Student: This site on a Dyadobacter lipoprotein mixes backbone groups that need hydrogen bonds, greasy leucines and charged helical residues. How does a 94-residue minibinder satisfy them all?

The target is: MKSKNMFPIALQLTLILLTSCSNNDNLNVRVKDSDTQYTFTAQYDRGKTIAVQQYVNAMLQPNRIFADHNEQVEKDIKLTDGAAFYLESSPGDLTIEFEKQKNSKAAYSKIRKLCQGIKEVVAGK

The starting binder is: DNLNLQYEFTPTIPANDKDDLKDFVRDIKNADSDDEAVDVIRNFFEDHSYMQDAIDEFIEEQGESGKDRFVSAVLRQVERFLAALDDDDDDDDN

Here is the predicted structure of the unmutated complex.
């Protein structure tokens, strides 16, 4: 019997990879990556806040993202090279949301490398 | 240094690749080693380059059993996805 006309154009497969469970509730990094969005979320020791903010400012020069360490930030950011993303941060917390359809592949590579560096800073590497 | 790292990927797969997913599962299960199984997975997702670095990080963070854990996680989740698709198709044809 002919099926109804519910043929989907594309299938979405969700894969979740966990490296390990840690007893340290203050050090969590989560990356969601899809064809349309990249989202980076980090929870870390509040004592790492200044290092993270300094790292972000250094990597995104000439753009200065954080004017004062320990400040809450919730805003859309557009860098001088055109890369655009949403940033939400407070002491010990940082979230970046990046839309691939609104950005170039070069912007994606830059933001992904930034977030990988943030992960290194919070992990003590 | 006790990082809890989670990757969540939602690759979009064309609807006509359902048979390719079944072949993918078979190829993983028939692999002669964990190294070969990881290669099967990398090749299947070669057009999703954002996954390749995460695969490396996941395996490295897990140590000696990292490849086995990665392969098992992928296989289990893909099999669940396929089972859900088969049930949905059968229900609609009746």
């Amino acid at each position: 019997m002919k099926s109804k006309n519910m043929f989907p154009i594309a299938l979405q497969l969700t894969l979740i990879l966990l490296t390990s469970c840690s007893n340290n509730d203050n050090l969590n990094v989560r990356v969601k990556d899809s064809d349309t969005q990249y989202t980076f979320t980090a929870q870390y020791d509040r004592g790492k806040t200044i290092a993270v903010q300094q790292y972000v400012n250094a990597m995104l020069q000439p753009n200065r993202i954080f004017a004062d360490h320990n400040e809450q930030v919730e805003k859309d950011i557009k860098l001088t090279d055109g890369a655009a993303f949403y940033l939400e941060s407070s002491p010990g917390d940082l979230t970046i949301e990046f839309e691939k359809q609104k950005n170039s592949k070069a912007a994606y590579s830059k933001i992904r490398k930034l977030c990988q560096g943030i992960k290194e800073v919070v992990a003590g590497k | 240094d006790n990082l809890n790292l989670q990757y969540e990927f939602t690759p979009t797969i064309p609807a006509n690749d359902k048979d390719d997913l079944k072949d993918f599962v078979r190829d993983i299960k028939n692999a002669d080693s964990d190294d070969e199984a990881v290669d099967v997975i990398r090749n299947f997702f070669e057009d999703h380059s954002y996954m390749q670095d995460a695969i490396d990080e996941f395996i490295e963070e897990q140590g000696e059993s990292g490849k086995d854990r990665f392969v098992s996680a992928v296989l289990r989740q893909v099999e669940r996805f396929l089972a859900a698709l088969d049930d949905d198709d059968d229900d609609d044809d009746n």

Tutor: Every structure and outcome here is computed, and none is measured. Each step makes substitutions in the template, the best binder so far, and they carry forward only if the variant beats it.

Student: What's the verdict on p.Phe9Tyr, p.Glu61Gln, p.Gln62Asn and p.Arg69Tyr?

Tutor: Unfavourable, with weaker predicted binding. No reliable pose emerges. In the template, Phe9 lies against target Leu15, Leu17 and Asp33, and Glu61 pairs with target Lys125. Adding a hydroxyl or removing that charge might hurt, but neither is tested alone.

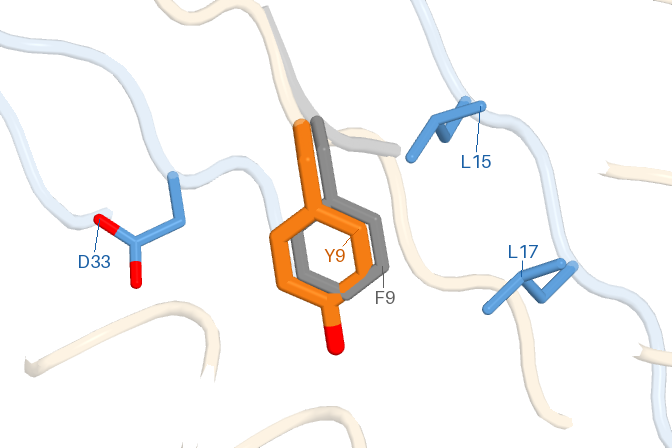
Binder p.Phe9Tyr by target Leu15, Leu17 and Asp33, with the old side chain gray, the new orange and target residues blue. Each close-up shows one of several predicted models, with close polar atoms joined by dashes; some don't hold up in repeat predictions, and the text doesn't count them.

Student: Do p.Leu5Ile, p.Phe9Ile, p.Phe58Tyr and p.Phe81Gln improve affinity?

Tutor: Yes, predicted affinity improves, and this becomes the template. Both isoleucines keep their backbone bonds, to target Thr19 and Leu15, though they and Tyr58 pack less. Binder Gln81 trades packing for a hydrogen bond to target Gln12's backbone, and binder Glu57 gains a salt bridge to target Arg112. The polar gains may outweigh the lost packing.

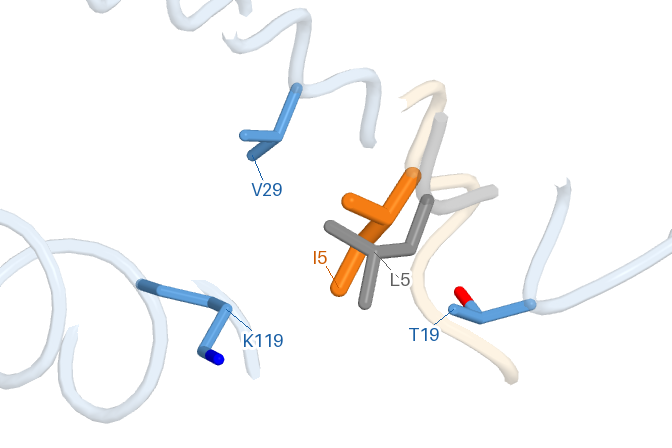
Binder p.Leu5Ile by target Thr19, Val29 and Lys119.

Student: What's the effect of p.Asp1Ser and p.Gln77Glu?

Tutor: Positive, strongly so in the prediction, and both carry forward. Ser1 only grazes target Ala123. Helical Glu77 settles against target Leu13, Thr14 and Leu15, which glutamine merely brushes, and hydrogen-bonds to that threonine's backbone. Binder Tyr58 also bonds to target Leu18's backbone. The two substitutions share the credit.

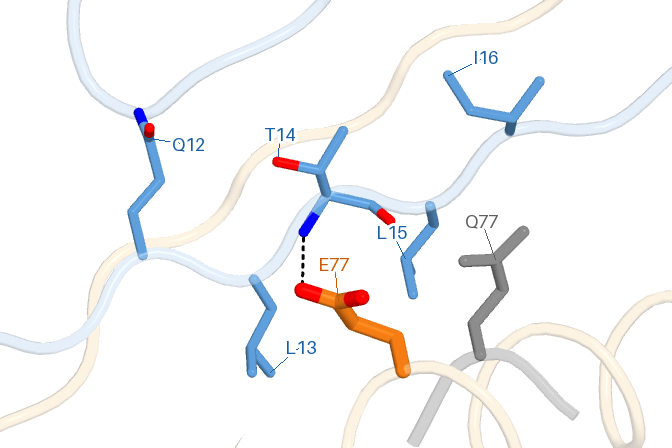
Binder p.Gln77Glu by target Leu13, Thr14 and Leu15.

Student: Where does p.Pro11Val with p.Gln81Phe land relative to the template?

Tutor: Far below it, as modelled. In the binder's strand, Val11 loses proline's packing and backbone bond with target Leu13. Phe81's side chain cannot hydrogen-bond to target Gln12, so two neighbouring anchors seem to loosen together.

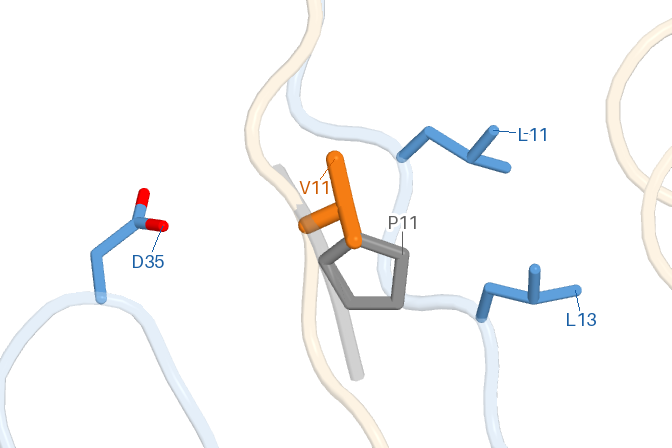
Binder p.Pro11Val by target Leu11, Leu13 and Asp35.

Student: What's the verdict on p.Gln6Val and p.Glu61Gln?

Tutor: Unfavourable, with much weaker computed binding. Val6 keeps the strand's backbone pairing but exchanges target Ile16 for Arg30 as a packing partner. Uncharged Gln61 gives up a salt bridge to target Lys119. Either could be responsible.

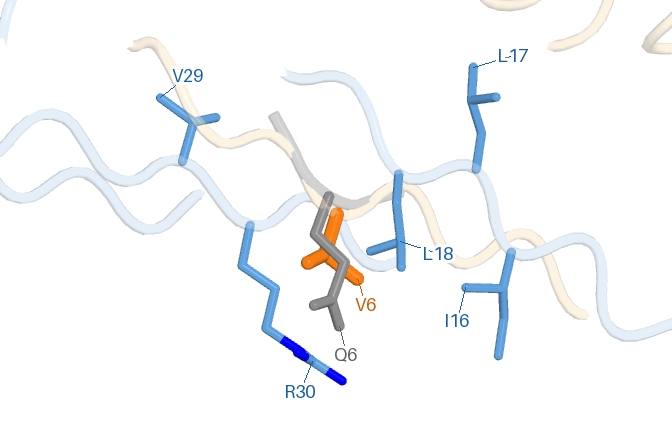
Binder p.Gln6Val by target Ile16, Leu18 and Arg30.

Student: Is affinity improved by p.Leu3Phe, p.Glu8Lys and p.Glu77Lys?

Tutor: No, expected affinity drops sharply, and the pose is uncertain. Template Leu3 nestles among target Leu27, Val29, Lys119 and Ala123, where a ring may not fit. Binder Glu8 lies against target Lys32, which could repel a lysine, and the other reversal endangers the bond to target Thr14.

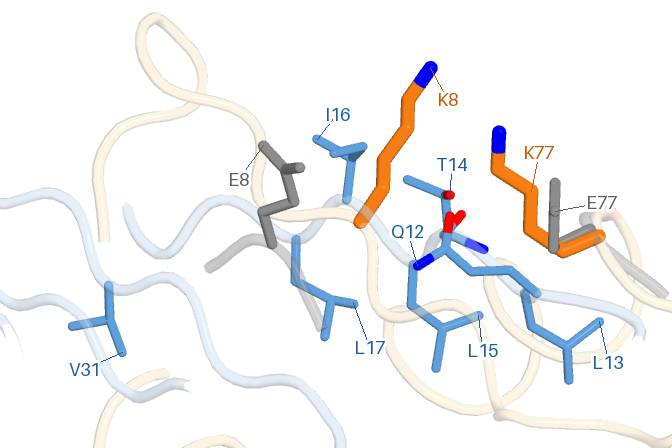
Binder p.Glu8Lys and p.Glu77Lys, laid onto the template's pose, by target Thr14, Ile16 and Val31.

Student: What's the effect of p.Pro11Lys alone?

Tutor: Strongly negative, by prediction. Proline rests against target Leu13, whereas the lysine variant finds no dependable placement. A charge is probably poorly accommodated there.

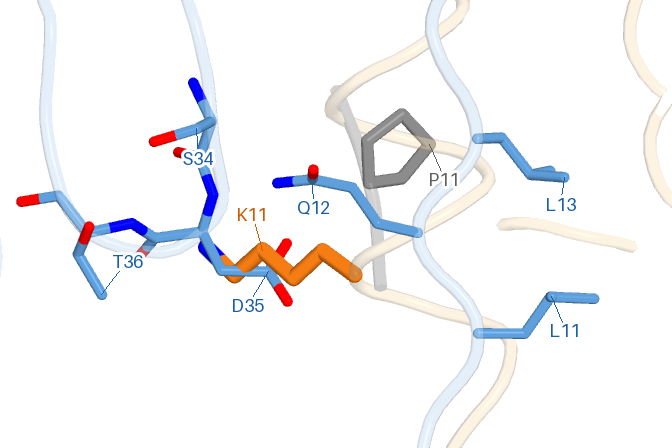
Binder p.Pro11Lys, laid onto the template's pose, by target Leu13, Ser34 and Asp35.

Student: Where does p.Gln6Trp land?

Tutor: Far below the template in predicted binding. Backbone bonds to target Val29 and Val31 survive, but packing shifts from target Leu18 to Arg30. Slender, polar glutamine may fit better than either a bulky ring or branched valine.

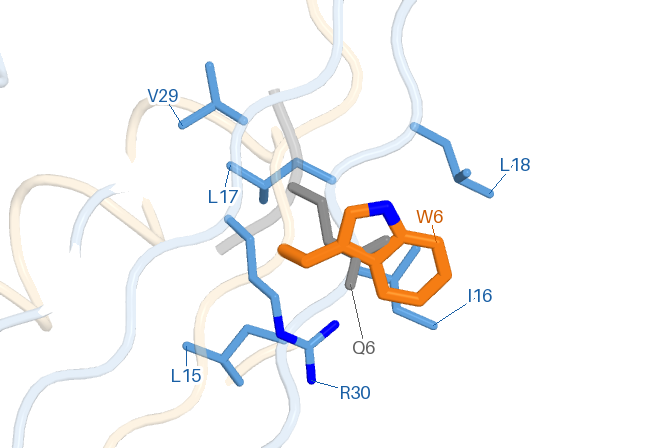
Binder p.Gln6Trp by target Ile16, Leu18 and Arg30.

Student: And the verdict on p.Ser49Gln with p.Gln62Met?

Tutor: Unfavourable: modelled binding weakens. Of these helical residues, Gln49 loses a glancing contact with target Lys105, while Met62 still meets target Thr19. Elsewhere, binder Tyr7 loses its hydrogen bond to target Lys119, so the cost may be indirect.

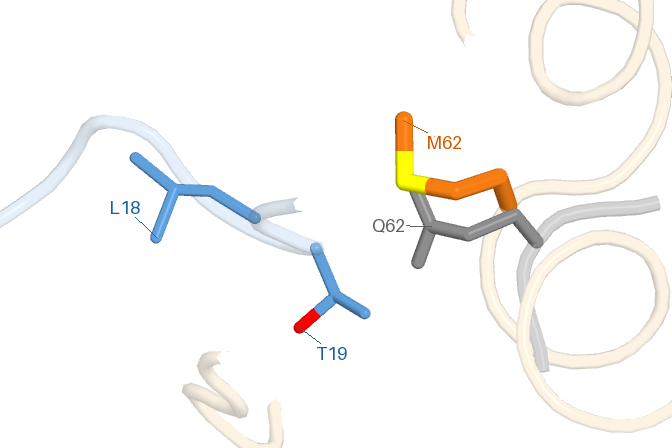
Binder p.Gln62Met by target Leu18 and Thr19.

Student: Does p.Ile9Met improve affinity?

Tutor: No, predicted affinity falls steeply. Both residues touch target Leu15 and pair with its backbone, so the contacts don't explain it. Isoleucine's greater preference for strands might.

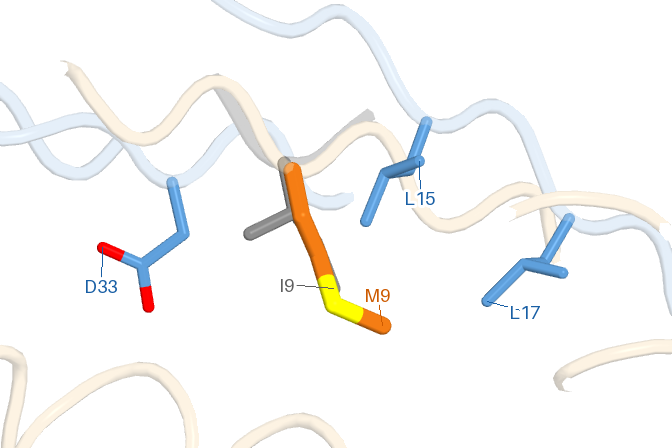
Binder p.Ile9Met by target Leu15, Leu17 and Asp33.

Student: What's the effect of p.Lys18Arg, p.Asp53Ser, p.Ala54Ile and p.Val74Asn?

Tutor: Negative, by a wide computed margin, with no trustworthy pose. Template Asp53 leans on target Arg112, and Val74 on target Leu15. This step removes an acid beside a base and puts an amide beside a leucine, both plausible costs. Binder positions 18 and 54 have little or no contact to lose.

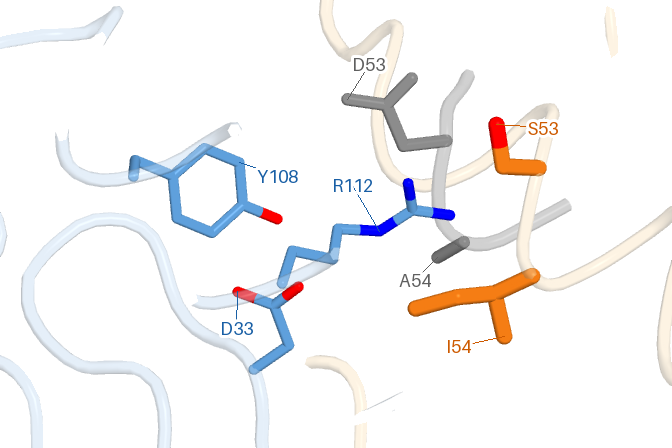
Binder p.Asp53Ser and p.Ala54Ile by target Asp33, Tyr108 and Arg112.

Student: Where do p.Asn4Gln, p.Ile5Leu, p.Tyr7Ile and p.Glu8Thr leave the design?

Tutor: Far below the template, as predicted. Binder position 5 now pairs with target Leu17 instead of Thr19, and position 7 with target Leu15 instead of Leu17. This two-residue slip in register may be costly, as may losing tyrosine's hydrogen bond to target Lys119.

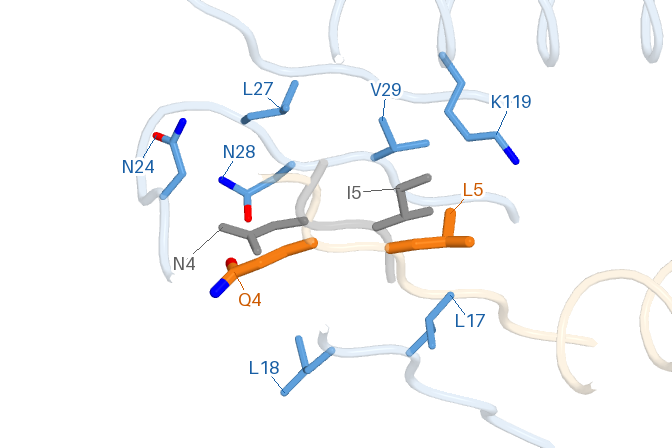
Binder p.Asn4Gln and p.Ile5Leu by target Leu17, Leu18, Leu27 and Val29.

Student: What's the verdict on p.Tyr7Pro, p.Glu57Met and p.Glu77Val?

Tutor: Unfavourable, with far weaker expected binding and an unresolved pose. Proline lacks an amide hydrogen, so it could disrupt pairing with target Leu17. Methionine cannot keep the salt bridges to target Arg112 and Lys119, nor valine the side-chain bond to target Thr14.

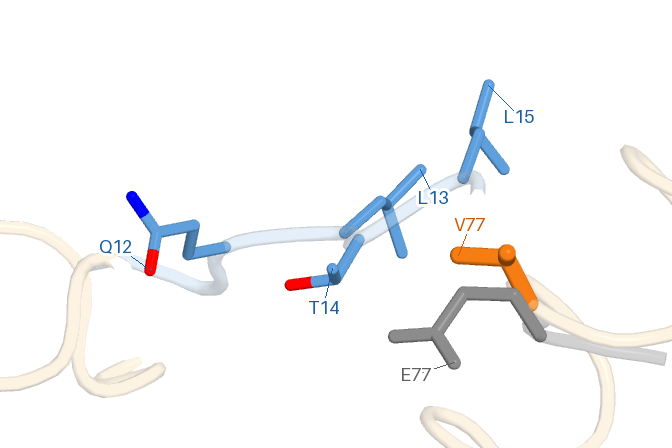
Binder p.Glu77Val, laid onto the template's pose, by target Leu13, Thr14 and Leu15.

Student: Do p.Asn4Gln, p.Ile9Lys, p.Ile13Leu and p.Glu61Asp raise affinity?

Tutor: No, computed affinity drops greatly, and no convincing complex forms. Lys9 would bring charge to where isoleucine meets target Leu15. That is only a suspect, since the other replaced residues also make contacts, including with target Ser22, Leu11 and Lys119.

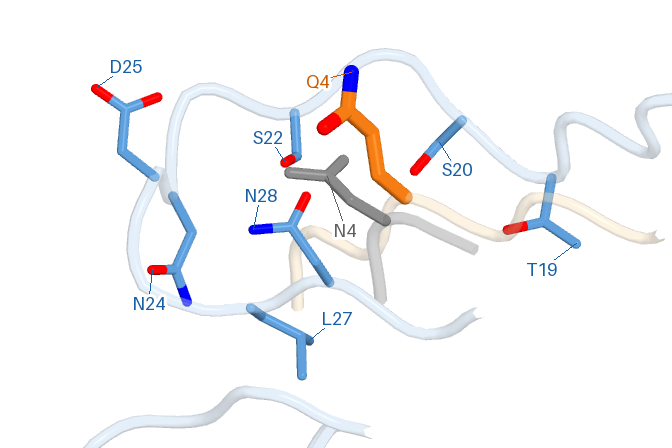
Binder p.Asn4Gln by target Ser22 and Asn24.

Student: What does p.Gln62Ala do?

Tutor: Positive is the prediction, making this the template. Alanine still touches target Thr19, so a methyl group seems sufficient. Binder Leu21 and Leu85 gain packing against target Phe7, while binder Asn4 loses a backbone bond to target Val29. The local contact alone doesn't explain the gain.

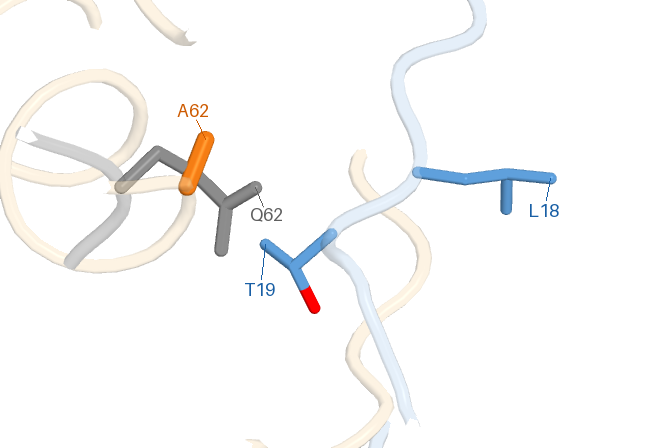
Binder p.Gln62Ala by target Leu18 and Thr19.

Student: Where does the variant with p.Pro11Phe, p.Glu61Asp and p.Asp93Ser land?

Tutor: Above the template in modelled binding, so it takes over. Phe11 keeps the backbone bond to target Leu13 and lies across target Asp33, Ser34 and Asp35, perhaps offering a flat face that valine and lysine lack. Asp61 retains the salt bridge to target Lys119 and adds a hydrogen bond to target Gln116. Ser93 makes no lasting contact. No single contribution is isolated.

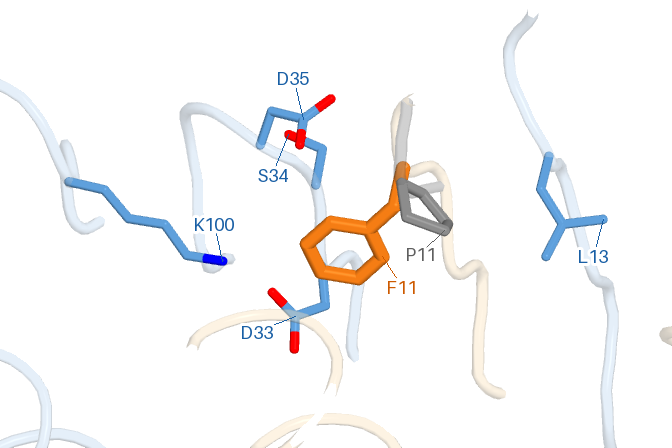
Binder p.Pro11Phe by target Leu13, Asp33, Ser34 and Asp35.

Student: What's the verdict on p.Ala15Leu, p.Lys18Met and p.Glu77Pro?

Tutor: Unfavourable, with weaker predicted binding. Loop residue Leu15 on the binder gains a backbone bond to target Ile9, Met18 loses faint contacts, and Pro77 still touches target Leu13. Binder Thr12 and Ile13 both let go of target Gln12, however, and proline may strain its helix.

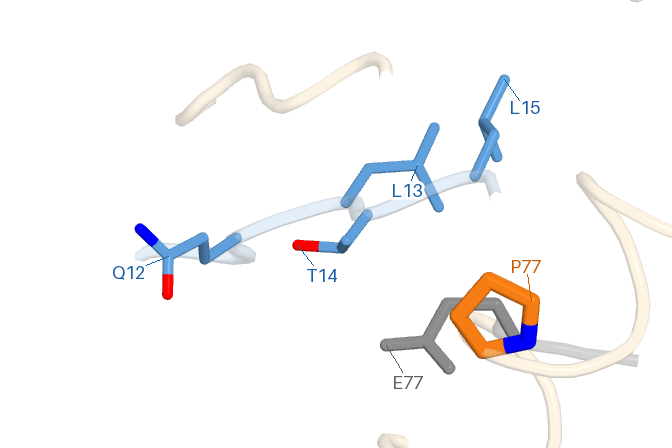
Binder p.Glu77Pro by target Gln12, Leu13 and Thr14.

Student: Does affinity improve with p.Gln6Asn, p.Ile13Val, p.Glu57Pro and p.Ala62His?

Tutor: No, expected affinity falls a long way, leaving the pose in doubt. Pro57 puts a helix breaker in place of the acid bridging target Arg112 and Lys119. The shorter Asn6 and Val13 could lose packing against target leucines, and His62 could crowd target Thr19.

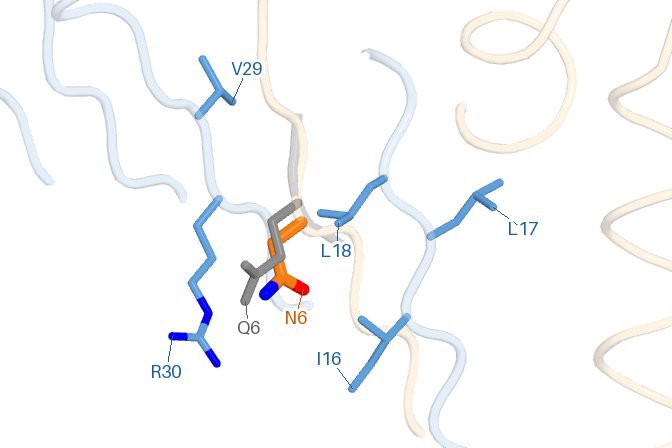
Binder p.Gln6Asn by target Leu18, Val29 and Arg30.

Student: Which design is best overall?

Tutor: The template that gains p.Pro11Phe, p.Glu61Asp and p.Asp93Ser, which is predicted to bind far better than the start, with a confidently modelled interface. It also carries p.Asp1Ser, p.Leu5Ile, p.Phe9Ile, p.Phe58Tyr, p.Gln62Ala, p.Gln77Glu and p.Phe81Gln.

Its sequence is: SNLNIQYEITFTIPANDKDDLKDFVRDIKNADSDDEAVDVIRNFFEDHSYMQDAIDEYIEDAGESGKDRFVSAVLREVERQLAALDDDDDDDSN

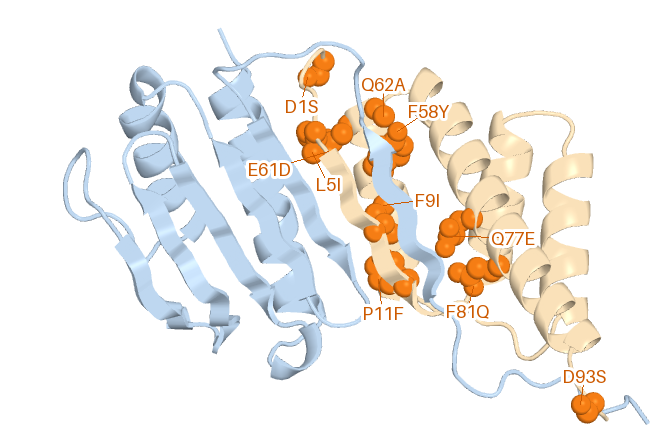
The whole final complex, with the target pale blue, the binder pale orange and side chains that differ from the start as orange spheres.

Student: So what does this target want from a binder?

Tutor: The predictions favour an extended segment, binder positions 5 to 13, whose backbone pairs on both sides, with target Leu11 to Thr19 and Val29 to Asp35. Along it they prefer glutamine at 6, isoleucine at 5 and 9, and a ring at 11, with Tyr7 and Glu8 retained.

On the binder's helices, they favour acids at 53, 57 and 61 facing target Lys105, Arg112 and Lys119, a small residue at 62, and nonpolar Val74 against target Leu15. Binder Tyr58, Glu77 and Gln81 offer polar tips to the target's backbone, though the glutamate's bond is absent from the final model.

They disfavour tryptophan at 6, methionine at 9 and lysine at 11, each tested alone. Less certainly, because the evidence comes from combined substitutions, they argue against removing the interface acids, shifting the strand's register, or introducing proline into the middle of the strand or the contacting helices.